Engineer: The target is the eCIS core domain-containing protein from Actinoplanes nipponensis.

Target sequence: MRTNRDVLDHGPGTPMTLENVQAIAGRMGIDLRDVDVVIITDPEEIRYLDHMDAGAYTPSELHGAQIRLGPASFADEESLAATIAHEHTHVRQQRDGEHLSRPLRELEDTAYASEGPALERLRDNQP

Starting minibinder sequence: NELKKKLRNLAILLEDLKVILKKIIQAMKENDENKEELKKAKKIAEILIKITKEEMEKLMEEMDQ

Structure prediction before any mutation:
Amino acid sequence: MRTNRDVLDHGPGTPMTLENVQAIAGRMGIDLRDVDVVIITDPEEIRYLDHMDAGAYTPSELHGAQIRLGPASFADEESLAATIAHEHTHVRQQRDGEHLSRPLRELEDTAYASEGPALERLRDNQP
Amino acid sequence: NELKKKLRNLAILLEDLKVILKKIIQAMKENDENKEELKKAKKIAEILIKITKEEMEKLMEEMDQ
């Protein structure tokens, strides 16, 4: 798996742009219009991400609906698609209040389970 | 592992504190009447950000050993 540092040093496999994120989400039928998507460029935050072995995360609802994507999320198109589906599941869970009542393991299992169907939609909806 | 979980929790807290600080600064621009209370809140948020970053650095140093 490529780290955030590796993608920064050797280049992404898919464009690190909001336009690309929105296009990939659209091919999966995921609506990001009311989600604040942040592409992480701060070196300090990238260092934290790599120590956590993380490519992205959904912060608390204090940020509203937000998804933060590190460079590792852009390693290739399918990595980005899986990450969007995973983190968007956490946004939905926050909106529904599930994060207040369900175990963290169940929340993560649900997010991981969303990736396969989303990738199938991506592959079926070629640009 | 436990160190990665602690680091993740602190990273989430750090981002929350940054949002709180931004909101305090915006409120100071909009509300002269409460400016002294907002200055105290701003300083507290800045201190909490500093402490959070310091703890994250300690955890990362421990992880690098």

Analyst: However plausible, the structures and binding effects described here are only predictions.

Engineer: L7F in the binder would impair recognition of the target. True?

Analyst: Not true; recognition is predicted to improve. Leu7, on the binder's first helix, rests against the target's His51 and Met52. Phenylalanine keeps both and also reaches target Tyr48, so its broader ring probably covers this patch more fully. This design becomes the parent sequence.

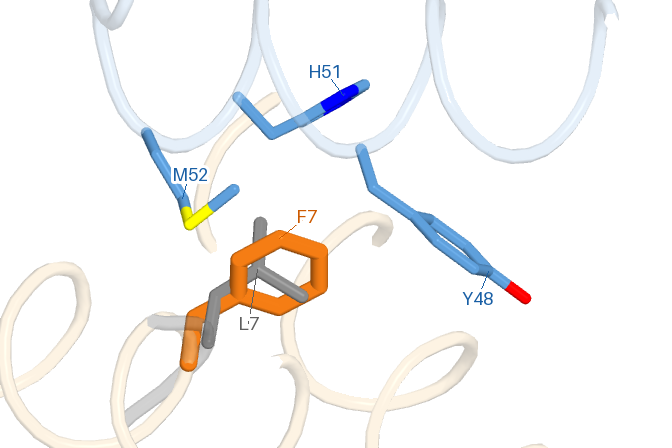
L7F beside target Tyr48, His51 and Met52, with the old side chain gray, the new one orange and target residues blue. Throughout, dashed lines are the polar contacts of just the one model drawn; the description keeps to bonds found in a majority of the models.

Engineer: For A11G, in which direction does binding move, if any?

Analyst: Downward: predicted binding deteriorates. The methyl group of binder Ala11 sits against target Met52, which glycine hardly reaches, and binder Arg8 loses its contact there too. Glycine may also loosen the first helix. Alanine stays.

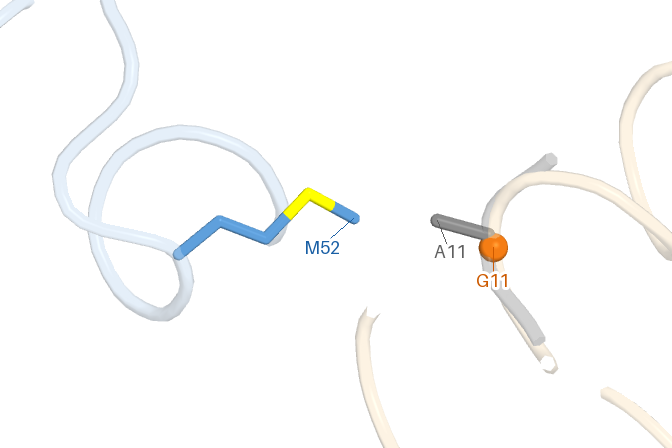
A11G beside target Met52.

Engineer: What does E15Y do to binding?

Analyst: It weakens predicted binding. Glu15, on the binder's first helix, lies near the target's similarly charged Glu45. Tyrosine removes that pairing, leans on target His63 and Arg68, and hydrogen-bonds to the latter, while binder Lys18 gains a salt bridge to target Glu44. These apparently favorable contacts don't explain the loss, and the mutation is dropped.

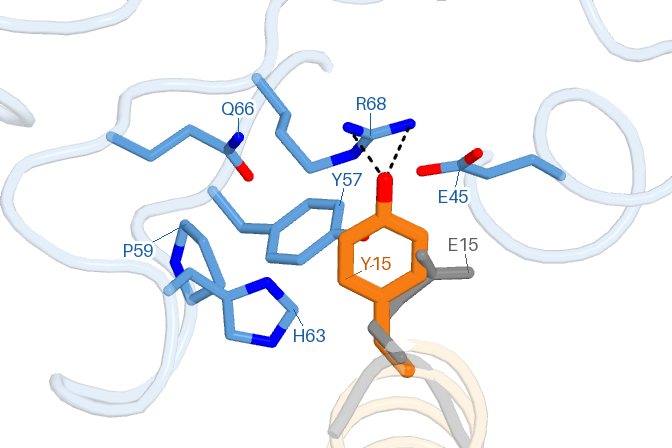
E15Y among target Glu45, Tyr57, His63 and Arg68.

Engineer: Choose one label for D16Y: beneficial, detrimental, or neutral.

Analyst: Strongly detrimental, as modelled. Binder Asp16 reaches from the first helix to a target loop, hydrogen-bonding to Ser60 and His63 and touching Leu62. The tyrosine design cannot be placed reliably, so its contacts are unknown. A bulky ring presumably cannot reproduce the short carboxylate's bonds. Aspartate stays.

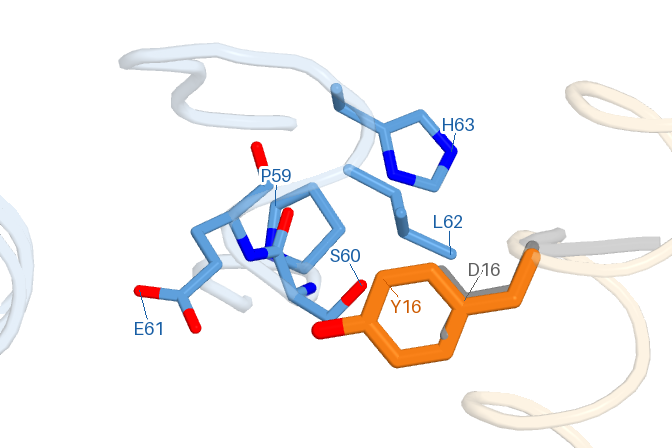
D16Y laid onto the parent sequence's pose, near target Ser60, Leu62 and His63.

Engineer: Quick question: does M63N make the binder bind better?

Analyst: No, it is predicted to bind worse. Both side chains meet target His51 from the binder's second helix, but with asparagine, binder Asp64 loses its hydrogen bond to that histidine. New contacts from binder Glu15 to target Tyr57 and binder Glu57 to target Tyr48 apparently fail to compensate. Methionine stays.

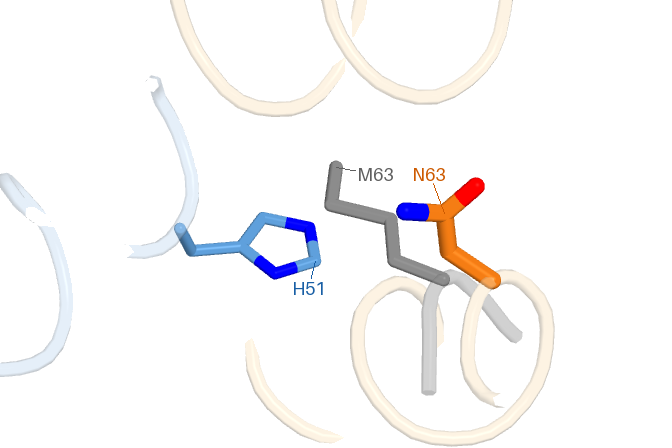
M63N beside target His51.

Engineer: M63Q would impair recognition. True?

Analyst: True, computed recognition suffers. Glutamine keeps methionine's contact with target His51 and adds a hydrogen bond, while binder Glu57 bonds to target Tyr48. Yet binder Asp64 again loses its bond to the histidine. Nonpolar methionine may support that arrangement better than either amide, and it remains.

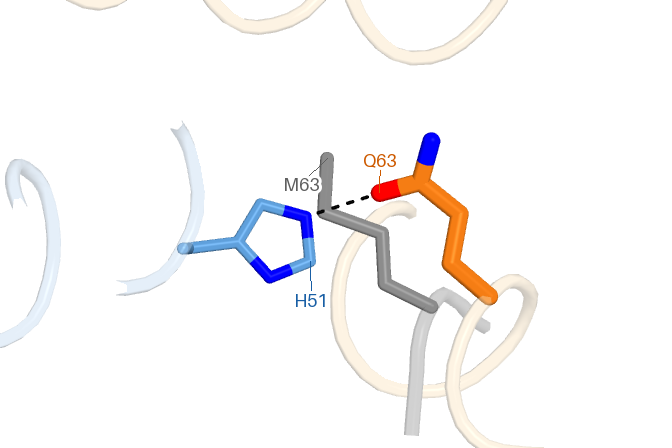
M63Q beside target His51.

Engineer: Which way, if any, does binding shift with F7G?

Analyst: Sharply downward, in the prediction. Glycine removes the ring that covers target Tyr48, His51 and Met52, and no trustworthy bound arrangement emerges. Together with L7F, this suggests that hydrophobic bulk here anchors the binder. Phenylalanine is retained.

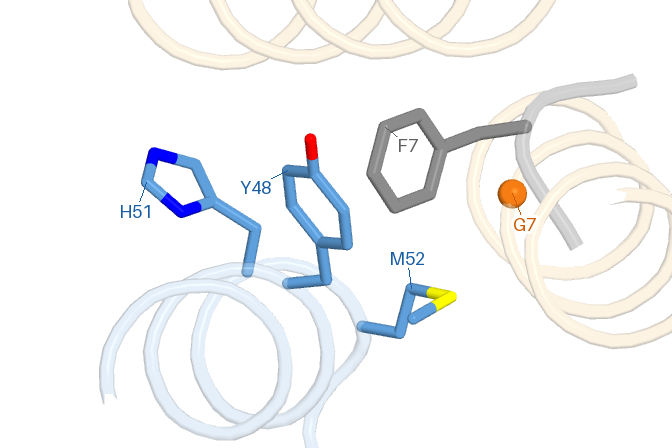
F7G beside target Tyr48, His51 and Met52.

Engineer: What does R8N do to binding?

Analyst: Nothing notable; predicted binding holds steady. Arginine and asparagine both lie against target Met52 from the binder's first helix, so the positive charge seems dispensable. The parent sequence keeps Arg8.

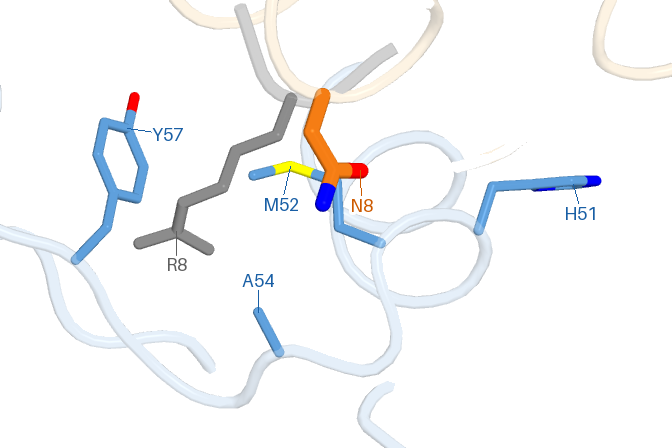
R8N near target His51, Met52, Ala54 and Tyr57.

Engineer: Is E15L with V19A beneficial, detrimental, or neutral?

Analyst: Beneficial, according to the prediction. Binder Leu15 removes the negative charge near target Glu45 and nestles among target Tyr57, Pro59, His63 and Arg68. One helical turn along, binder Val19 rests on target His63, whereas alanine only grazes it and neighboring Leu62. Binder Lys18 also gains a salt bridge to target Glu44, and binder Ile20 meets target Leu62. Better nonpolar fit is plausible, though neither mutation can take sole credit. Both enter the parent sequence.

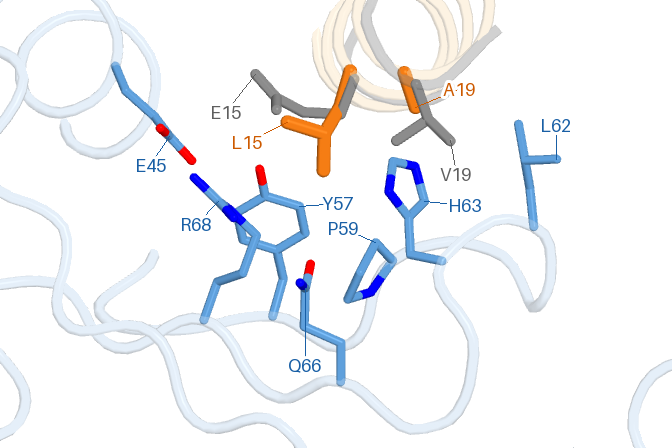
E15L and V19A among target Glu45, Tyr57, Pro59, Leu62, His63 and Arg68.

Engineer: Does R8Q with A19R make it bind better?

Analyst: No, it is expected to bind far worse. Binder Gln8 preserves the contact with target Met52, and binder Arg19 presses on target His63, which alanine only skims. The tolerance of R8N casts suspicion on the large, charged Arg19, but the contacts don't settle it. Neither mutation is kept.

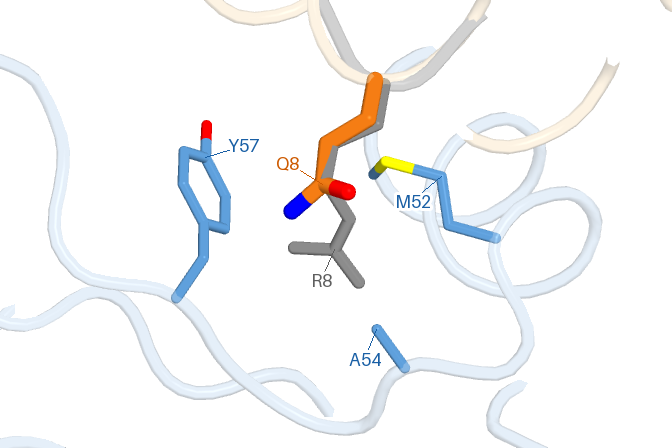
R8Q near target Met52, Ala54 and Tyr57.

Engineer: L14I would impair recognition. True?

Analyst: True, and the predicted loss is large. Leu14, on the binder's first helix, lies against target Tyr48, while isoleucine scarcely reaches it. The two are the same size, but isoleucine branches closer to the backbone, so shape probably matters here. Leucine stays.

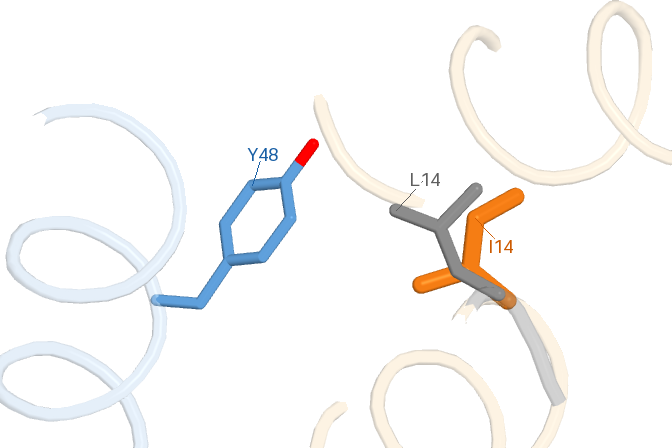
L14I beside target Tyr48.

Engineer: For M63A with D64V, what is the direction of any change?

Analyst: Steeply downward for modelled binding. At the end of the binder's second helix, Ala63 retains little of methionine's contact with target His51, and Val64 loses aspartate's hydrogen bond without finding a stable partner. Binder Lys53 gains contact with target Glu44, but releasing the histidine likely outweighs that. Each mutation's share is unknown, and both are discarded.

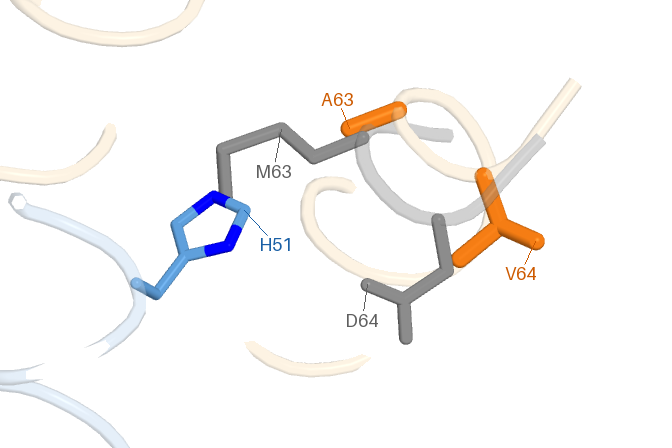
M63A and D64V beside target His51.

Engineer: What does I12F do to binding?

Analyst: It strengthens predicted binding. Ile12, on the binder's first helix, has no lasting contact with the target. Phenylalanine reaches Tyr57 and Pro59 in a target loop. Aromatic rings fit well against tyrosine and proline, which probably explains the gain. The mutation joins the parent sequence.

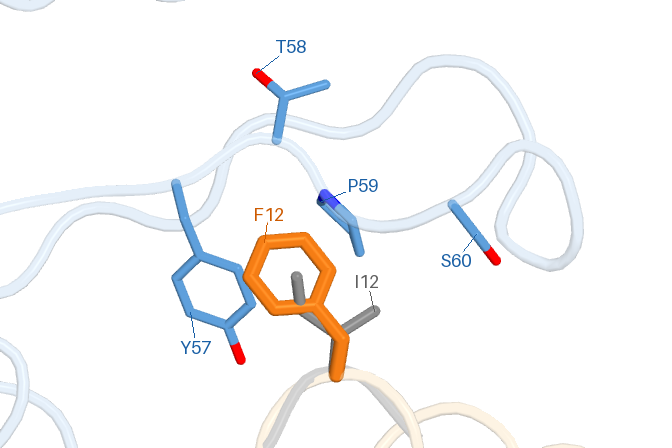
I12F near target Tyr57, Thr58, Pro59 and Ser60.

Engineer: Pick a label for K18H: beneficial, detrimental, or neutral.

Analyst: Detrimental, as computed. Binder Lys18 forms a salt bridge from the first helix to target Glu44, whereas the shorter, mostly uncharged histidine finds no consistent partner. Binder Leu15 also slips off target Pro59 and His63, and binder Lys4 loses its hydrogen bond to the backbone of target His51. The bridge may help seat the whole helix, and lysine stays.

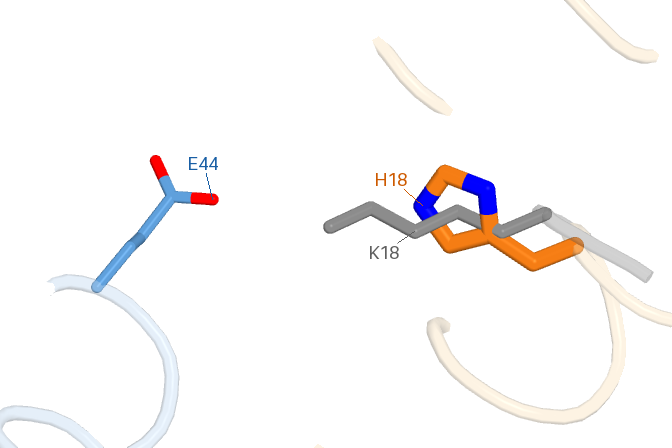
K18H beside target Glu44.

Engineer: Quickly, does E57R improve binding?

Analyst: No, predicted binding falls. Glu57, on the binder's second helix, forms a salt bridge with target Arg47. Arginine holds no target contact, probably because the reversed charge turns attraction into repulsion. Glutamate remains.

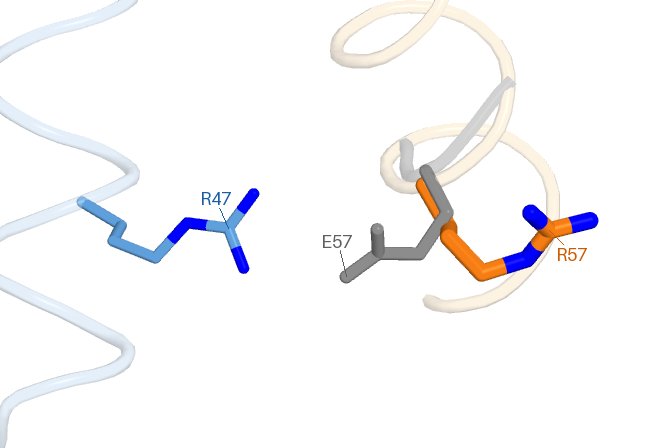
E57R beside target Arg47.

Engineer: F7Q with L15M would impair recognition. True?

Analyst: True, modelled recognition is severely impaired. Binder Gln7 touches target His51 and Met52 and hydrogen-bonds to the histidine, but loses target Tyr48. Binder Met15 keeps leucine's partners except target Pro59, and adds a backbone hydrogen bond with target His63. Elsewhere, binder Lys4 loses target His51 and Asp53, and binder Arg8 leaves target Met52, although binder Lys53 and Glu57 gain contacts with target Glu44 and Tyr48, respectively. Losing the aromatic ring may be responsible, as F7G suggests, but the two effects cannot be separated. Neither mutation is kept.

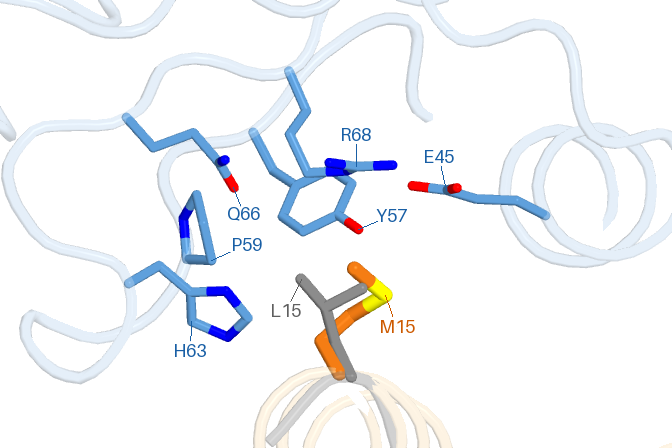
L15M among target Tyr57, Pro59, His63 and Arg68.

Engineer: Which design is best overall?

Analyst: The one carrying L7F, I12F, E15L and V19A. It is predicted to bind far better than the starting sequence, with a confidently modelled interface.

Final sequence: NELKKKFRNLAFLLLDLKAILKKIIQAMKENDENKEELKKAKKIAEILIKITKEEMEKLMEEMDQ

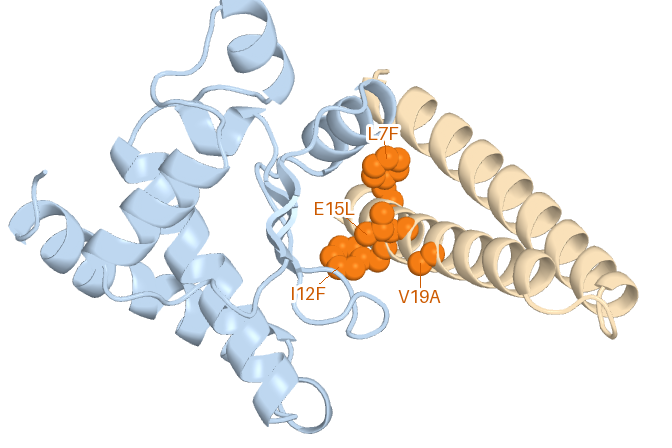
The whole final complex, with the target pale blue, the binder pale orange and side chains that differ from the start as orange spheres.

Engineer: What does this target want from a binder?

Analyst: The predictions favor nonpolar coverage of two patches. The target's helical patch of Tyr48, His51 and Met52 takes the binder's aromatic Phe7, small Ala11 and Leu14, with Met56, Met60 and Met63 contributing from the second helix. The target loop spanning Tyr57 to His63 takes the binder's aromatic Phe12 and aliphatic Leu15 and Ile20, with Leu15 favored in combination with a small Ala19.

Around these patches, they favor matched polar partners. Binder Asp16 hydrogen-bonds to target Ser60 and His63, and binder Asp64 to target His51. Binder Lys18 and Lys53 pair with target Glu44, binder Lys4 with target Asp53, and binder Glu57 with target Arg47. Binder position 8 appears more forgiving.

In the binder, the predictions disfavor glycine at 7 or 11, isoleucine at 14, tyrosine at 15 or 16, histidine at 18, arginine at 57 and amides at 63. Glutamine at 7, arginine at 19 and valine at 64 are suspect, though seen only in paired mutations. An added hydrogen bond is no guarantee of better predicted binding, especially when existing contacts are lost.